# Designing a minibinder against a Chloroflexota cupin

The target was a cupin domain-containing protein from a Chloroflexota bacterium, possibly represented here by a single domain.

Target sequence: MAEGELREIAVIKRDQVTQGESSGAMTRLGAISADSVGSEGLFMGVSRLPPGQRSSSHLHTNCESSLYVSAGRGRFLSGPRLDHIAPIEPGDFIFVPPNAPHAVANDGDVDLVLIVARTAQHELVEAYEPVPIG

Starting binder, 85 residues: SAEERRREAEEASQRLDRRLREQLERRLALARSRRGSGNPYIDRQIRYLEEMLEVLRERRELRRATGGAAAEEAYEEALRNPNYI

Here is the predicted structure of the unmutated complex.
Amino acid sequence: MAEGELREIAVIKRDQVTQGESSGAMTRLGAISADSVGSEGLFMGVSRLPPGQRSSSHLHTNCESSLYVSAGRGRFLSGPRLDHIAPIEPGDFIFVPPNAPHAVANDGDVDLVLIVARTAQHELVEAYEPVPIG
Amino acid sequence: SAEERRREAEEASQRLDRRLREQLERRLALARSRRGSGNPYIDRQIRYLEEMLEVLRERRELRRATGGAAAEEAYEEALRNPNYI
């Protein structure tokens, strides 16, 4: 619906980013999206992973993503065999290029809260699980 | 039937493998064409892509050796854990 009109600057207040969708144990909230501000590519939101949970091992085929750890601690797994393990803590940034295998784990006792930005409204996800090398 | 579901999972795993492998091969060819450009990240990218293709080859070999059990297990695990980041 491009009419060439100037889009106004929007401030999405903290209380406007309220209830989101649950995906398994993870809560995912959109703050900046086509649905909220009419963005075409840019998405920014919040993902919350409860204690003891991890993401699946996967990759995104269509976009770049970045993550910012706003609360909690965990481990970010990466590399073609998911054997690069980086501890993550509040204040850390993570860049996830397209087709890069990854997973995140919350082995702690509080929620792991990640601010997510990506270059698409929805990531296209493909499962990726390396097999052990004997 | 359980046999039908197992066969469908194997076929889905093979399609995923083929699609991803073809993408990685194209990216590897592009990265190799840029070798020697003075960009130090090109060599890292080549090694990363080569290792991913090796992982996919190992998965194909395991599927062949086990009649698809490993692929079915990985597919079902992905379905059971819907958390993505």
């Amino acid at each position: 619906m491009a009419e060439g009109e100037l889009r106004e600057i929007a401030v999405i207040k903290r209380d406007q980013v309220t209830q989101g969708e649950s995906s398994g144990a993870m809560t995912r909230l959109g703050a900046i999206s086509a649905d909220s501000v009419g963005s075409e590519g840019l998405f920014m939101g919040v993902s919350r992973l409860p204690p003891g949970q991890r993401s699946s091992s996967h990759l995104h085929t269509n976009c770049e993503s970045s993550l910012y750890v706003s609360a909690g601690r965990g481990r970010f797994l990466s590399g073609p065999r998911l054997d690069h393990i980086a501890p993550i803590e509040p204040g850390d940034f993570i860049f996830v290029p397209p087709n890069a295998p990854h997973a995140v784990a919350n082995d702690g006792d509080v929620d792991l809260v990640l601010i997510v930005a990506r270059t698409a409204q929805h990531e296209l996800v493909e499962a990726y699980e390396p097999v052990p090398i004997g | 039937s359980a046999e039908e579901r197992r066969r469908e999972a194997e076929e889905a795993s093979q399609r995923l493998d083929r699609r991803l492998r073809e993408q990685l091969e194209r990216r590897l060819a592009l990265a190799r064409s840029r070798r020697g450009s003075g960009n130090p990240y090109i060599d890292r990218q080549i090694r990363y892509l080569e290792e991913m293709l090796e992982v996919l080859r190992e998965r194909r070999e395991l599927r062949r050796a086990t009649g698809g059990a490993a692929a079915e297990e990985a597919y079902e695990e992905a379905l059971r854990n819907p958390n993505y980041i």

The site had two parts. The binder's three helices lay against a target surface that included P80, R81, P101 and the stretch from E126 to V131. The binder's C-terminal tail reached between the target's S23–M26 loop and R54–H60 segment, toward strand residues L67, H102, V104 and L114.

All structures and binding effects described here were computed, not measured. Each candidate was compared with the baseline, the best design up to that point, and every change refers to a binder residue.

## Candidate 1: L16M, M52A and A78E

Predicted affinity fell sharply with L16M, M52A and A78E, and no reliable bound pose emerged. In the baseline, L16 in helix 1 rested on target E126, M52 in helix 2 covered target P80, P101 and Y128, and A78 in helix 3 grazed target A127. Alanine may have left the proline-rich patch uncovered, but the three effects could not be separated.

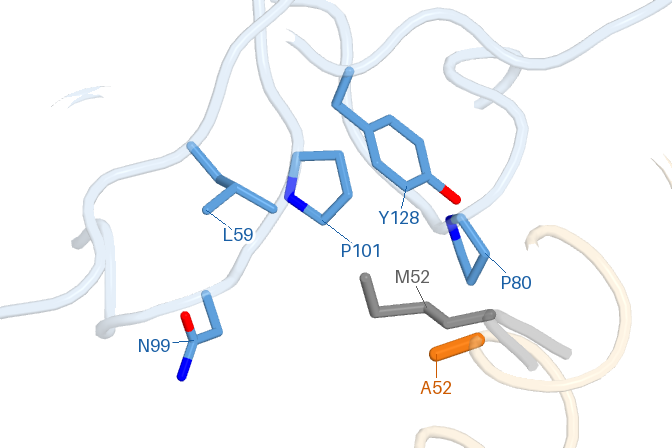
M52A overlaid on the baseline pose near target P80, P101 and Y128, with the old side chain gray, the new one orange and target residues blue. Dashes in these pictures mark polar contacts in a single prediction; the text goes by what most predictions agree on, which may be fewer bonds.

## Candidate 2: E51W

E51W, in helix 2, was predicted to destabilize the complex severely, leaving its geometry uncertain. The glutamate had packed against target P80 and R81 and formed a salt bridge with the arginine. Tryptophan removed that charge and may also have been too bulky.

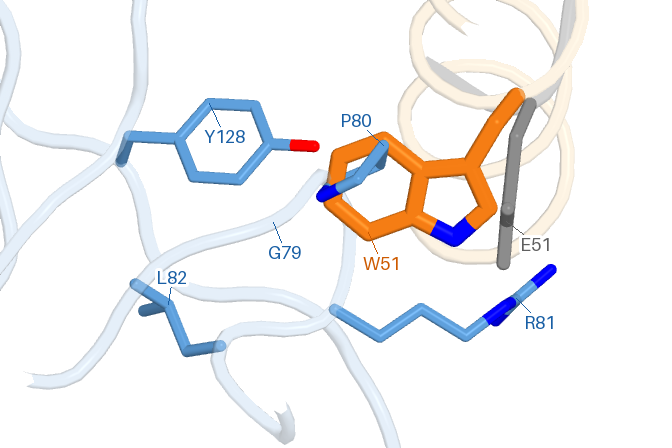
E51W overlaid on the baseline pose near target P80 and R81.

## Candidate 3: R59I

With R59I, predicted affinity dropped steeply and the binder could not be placed with confidence. This helix 2 arginine had lain against target V131. Isoleucine might seem a natural partner for valine, but it probably lacked the reach, and it offered no charge to the nearby target E129.

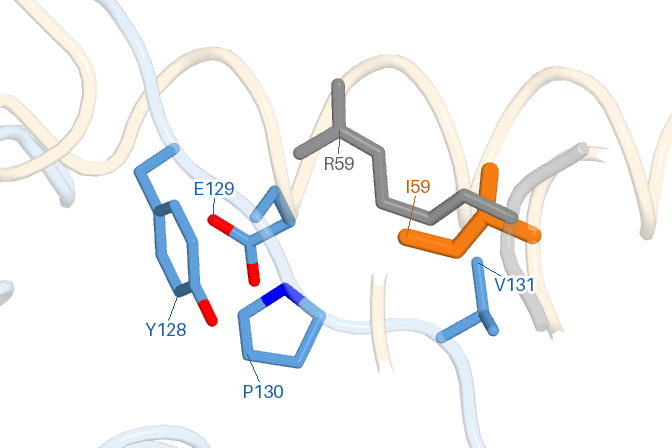
R59I overlaid on the baseline pose near target E129 and V131.

## Candidate 4: E54K

E54K was predicted to diminish binding greatly, and it gave no dependable pose. E54, in helix 2, had made only glancing contact with target R81. Charges act at a distance, however, so lysine plausibly turned attraction into repulsion.

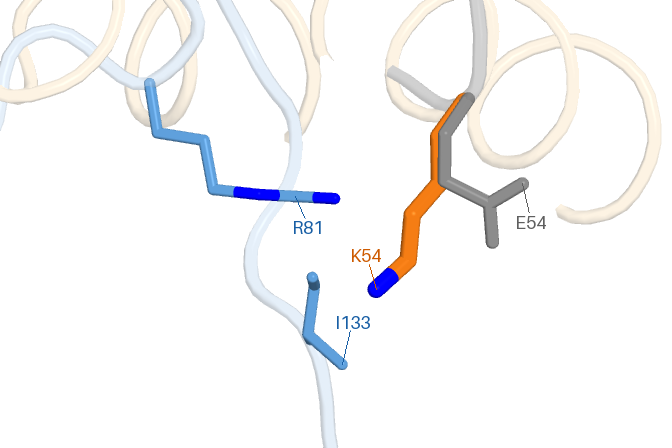
E54K overlaid on the baseline pose near target R81 and I133.

## Candidate 5: L16Y

L16Y caused a large fall in predicted affinity, with no trustworthy model of the complex. Leucine had packed against target E126, in a space that may have been too tight for an aromatic ring.

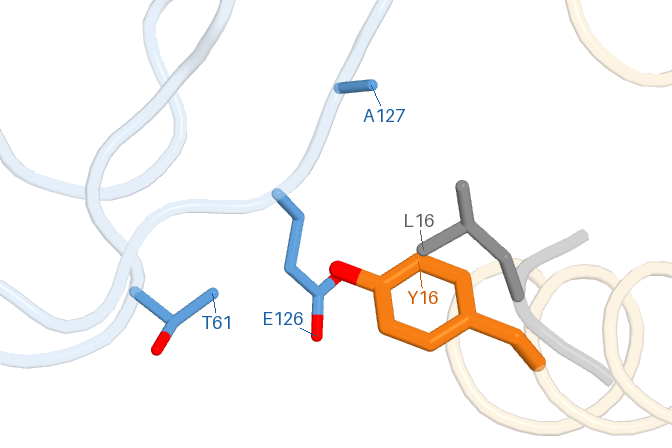
L16Y overlaid on the baseline pose near target T61, E126 and A127.

## Candidate 6: Y48P, E54R and E58V

Together, Y48P, E54R and E58V were predicted to destabilize the complex strongly, and the pose was unresolved. Binder Y48 had covered target G79, P80 and P101, while E58 paired with target R81 and E54 sat near it. Proline could have disrupted helix 2, and the other changes removed two acids while adding a positive charge beside the arginine. Any of these might have contributed.

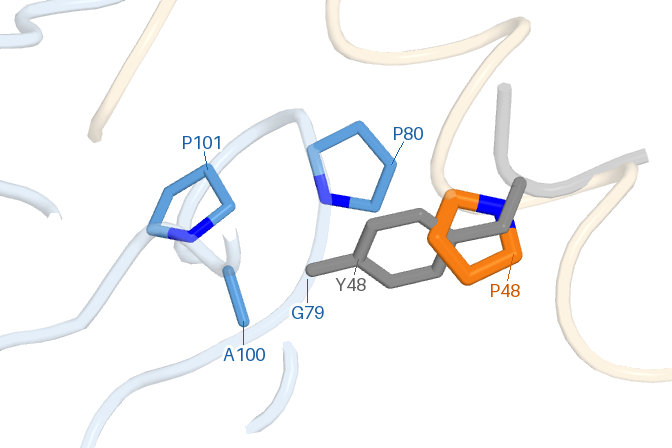
Y48P overlaid on the baseline pose near target G79, P80 and P101.

## Candidate 7: Y41R, M52F and P82G

Predicted affinity rose sharply with Y41R, M52F and P82G, and this became the baseline. F52 kept methionine's target partners, P80, P101 and Y128, but presented a flat ring well suited to prolines and tyrosine. In the tail, P82 had contacted target S23 and G24, whereas the more flexible G82 made a backbone hydrogen bond with target S56. Position 41 in helix 2 had no lasting target contact before or after.

Elsewhere, binder S13 gained a hydrogen bond to target E129, and binder Y48 lost some packing. No single change could be credited.

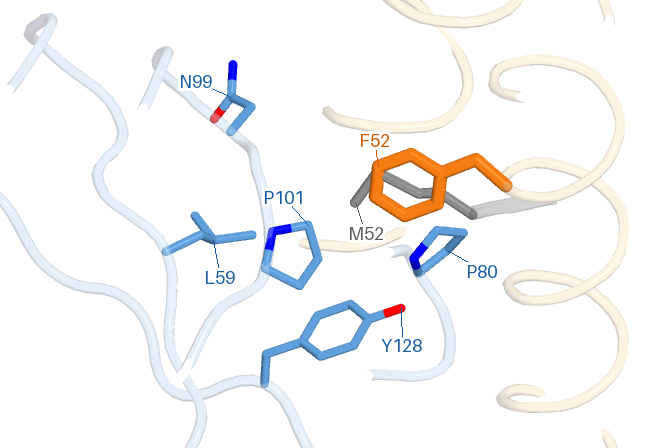
M52F beside target P80, P101 and Y128.

## Candidate 8: A78F

A78F was predicted to boost binding and was carried forward. Alanine had scarcely reached target S56, while phenylalanine packed against S56, H58, V125 and A127. The tail's hydrogen bonds also rearranged, and binder Y84 gained contact with target R28. The larger side chain probably filled a vacant, partly hydrophobic hollow.

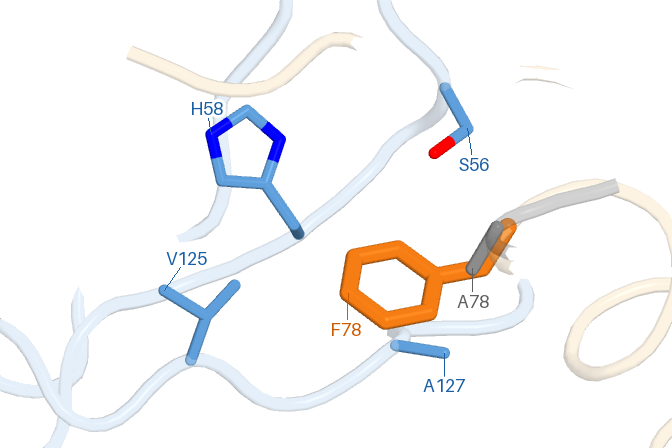
A78F among target S56, H58, V125 and A127.

## Candidate 9: L16M, F52H and L62F

The combination of L16M, F52H and L62F was predicted to diminish binding drastically, and no convincing pose remained. Binder L16 had touched target L59 and E126, and L62 in helix 2 had touched target P132. Histidine put a more polar ring where F52 had covered target P80, P101 and Y128, a plausible cost that was not tested alone.

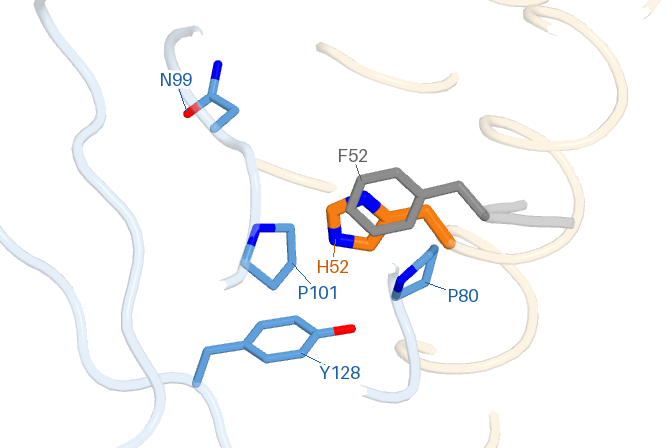
F52H near target P80, P101 and Y128.

## Candidate 10: L16K, E51I and A74E

Predicted affinity fell far below the baseline with L16K, E51I and A74E. K16 retained contact with target E126 but lost L59. I51 stayed on target P80 and shed an unfavorable proximity to D83, but gave up the R81 salt bridge. In helix 3, E74 replaced alanine's packing on target E129 with a hydrogen bond to its backbone, bringing two acids together. Binder S13 also lost its bond to E129. Several costs may have added up.

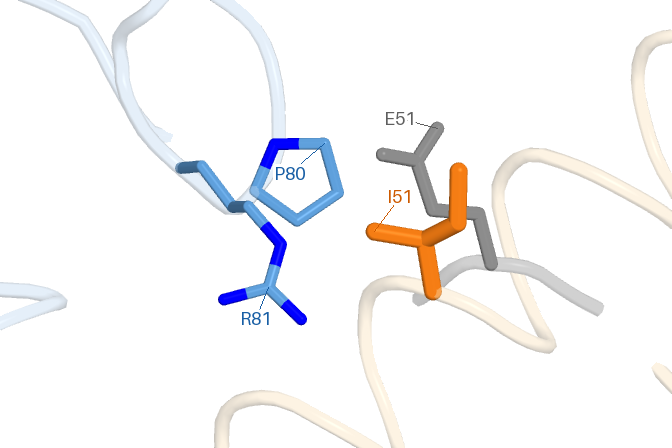
E51I beside target P80 and R81.

## Candidate 11: N83D

N83D, in the tail, was predicted to destabilize the complex. Asparagine had hydrogen-bonded to the backbone of target A25, M26 and R54. Aspartate kept the first two and gained backbone bonds with target S56, but lost the R54 bond and packing on target L49. Its side chain cannot donate a hydrogen bond, and its charge was probably costly to bury.

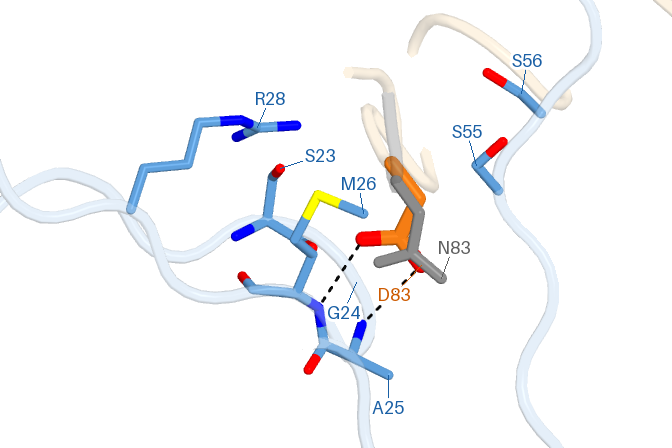
N83D among target A25, M26, S55 and S56.

## Candidate 12: F78Y

F78Y lowered predicted affinity. Tyrosine kept phenylalanine's contacts with target V125 and A127 but lost S56 and H58, and binder Y84 lost a backbone bond to target R28. The added hydroxyl may have fitted poorly in the hollow.

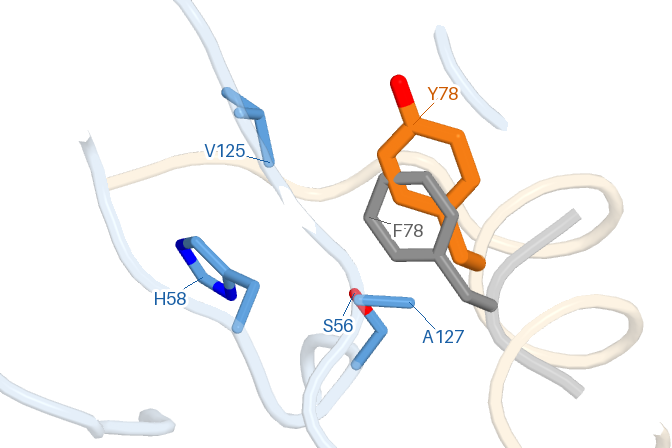
F78Y near target S56, H58, V125 and A127.

## Candidate 13: E54Q, A70L and A74V

E54Q, A70L and A74V were jointly predicted to diminish binding. Q54 remained at the fringe of target R81, now without a complementary charge. In helix 3, position 70 went from brushing target E129 to packing on P132, and V74 kept alanine's contact with E129. The contacts did not explain the decline, though lost charge or valine's weaker helix preference could have mattered.

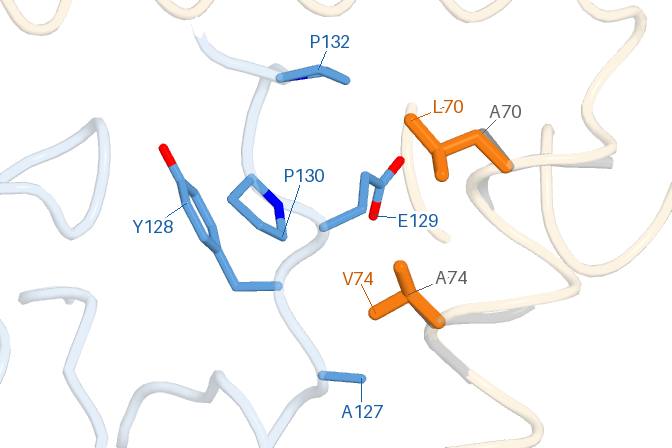
A74V and A70L near target E129 and P132.

## Candidate 14: L16I

Predicted affinity fell with L16I. Isoleucine held on to target E126 but lost L59, and although binder R19 gained contacts with target T61 and N99, binder F78 and N83 each lost one. Since the two side chains are isomers, shape appeared to matter here as well as hydrophobicity.

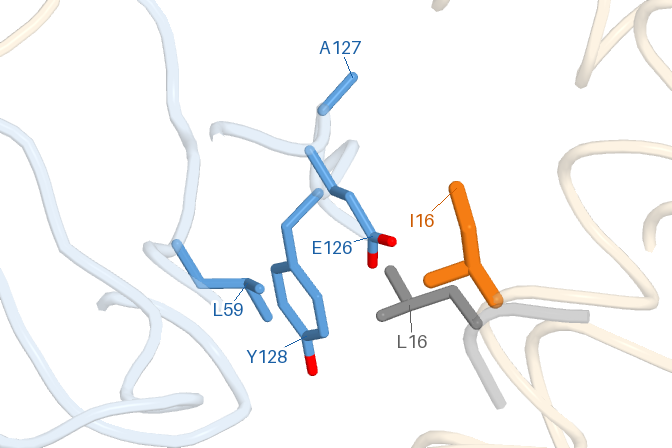
L16I beside target L59 and E126.

## Candidate 15: R21H, Q23E and E77D

R21H, Q23E and E77D were predicted to stabilize the complex, and all three entered the baseline. In helix 1, position 21 had no persistent target contact either way, and E23 gave up glutamine's hydrogen bond to target N99. In helix 3, E77 had only skimmed target S56, whereas D77 packed on it and formed a salt bridge with target R54. The shorter acid may have placed its charge better, but its contribution was not isolated.

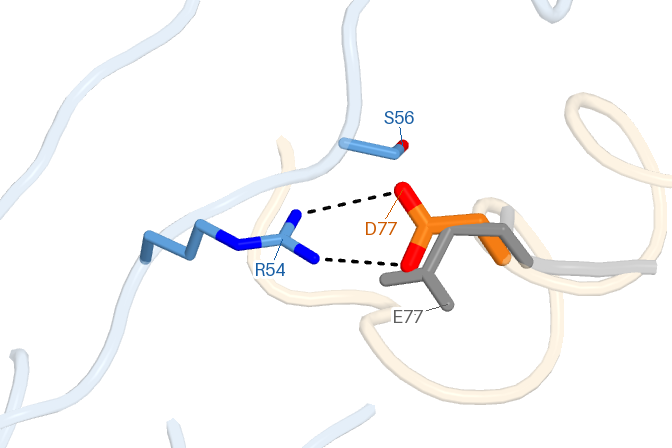
E77D beside target R54 and S56.

## Candidate 16: A71L

A71L, in helix 3, sharply reduced predicted affinity. Like alanine, leucine made only marginal contact with target E129. The losses lay elsewhere: binder D77 lost its salt bridge with target R54, F78 its packing on target H58, and G82 its bond to target R28. The extra bulk may have shifted the helix and tail.

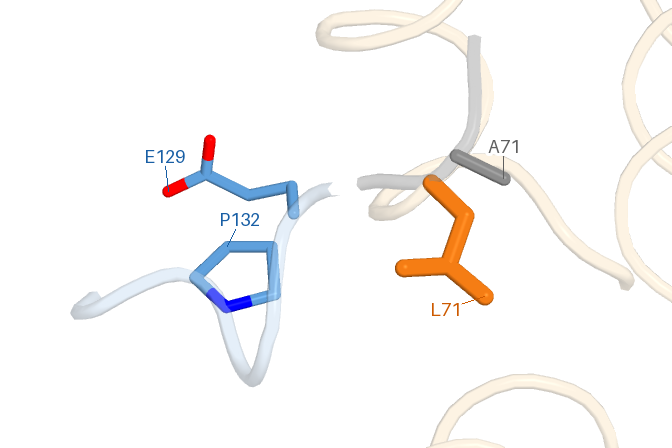
A71L near target E129 and P132.

## Candidate 17: F78L

F78L left predicted affinity essentially unchanged, so phenylalanine was retained. Leucine kept target V125 and A127 and exchanged H58 for S56. The hollow seemed to need nonpolar bulk more than an aromatic ring.

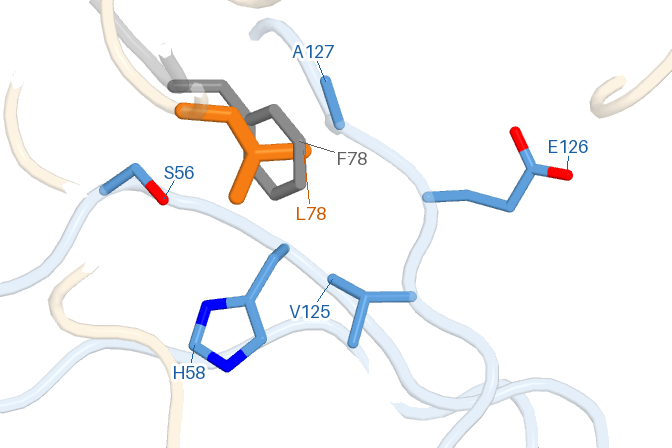
F78L among target S56, H58, V125 and A127.

## The final design

Candidate 15 was the best overall, with a confidently modelled interface and much higher predicted affinity than the start. It carried R21H, Q23E, Y41R, M52F, E77D, A78F and P82G.

Final sequence: SAEERRREAEEASQRLDRRLHEELERRLALARSRRGSGNPRIDRQIRYLEEFLEVLRERRELRRATGGAAAEEAYEDFLRNGNYI

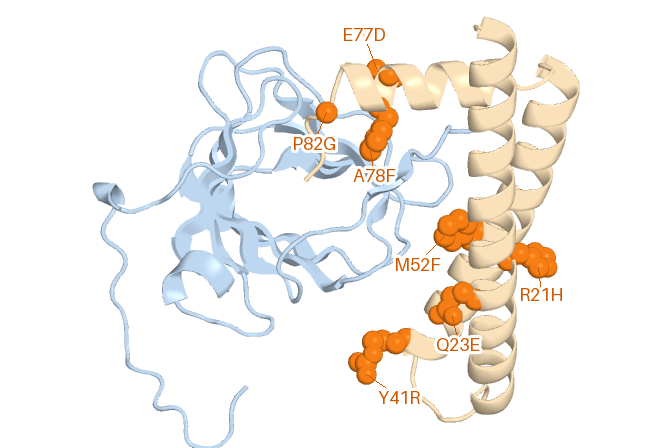
The final complex, with the target pale blue, the binder pale orange and side chains that differ from the start as orange spheres.

## What this target wants from a binder

The predictions favored well-fitted nonpolar side chains: leucine at binder position 16 against target L59 and E126, and phenylalanine or leucine at 78 against target V125 and A127. Phenylalanine at 52 covered target P80, P101 and Y128, though it was only introduced alongside other changes.

They also favored complementary charges. In the final model, binder E51, E54 and E58 all paired with target R81, binder R59 with target E129, binder R19 with target E126, and binder D77 with target R54.

In the tail, neutral N83 was preferred to aspartate for bonding to the target backbone. Binder Y84 packed around target R28, H58 and V125, while I85 sat among target L67, V104, L114 and V116 and bonded through its backbone to three target histidines. Neither was varied, so their importance rested on contacts alone.

The predictions argued against removing or reversing the binder's negative charge near target R81, and against isoleucine at binder position 59, tyrosine or isoleucine at 16, a hydroxyl on the ring at 78, and added bulk at 71.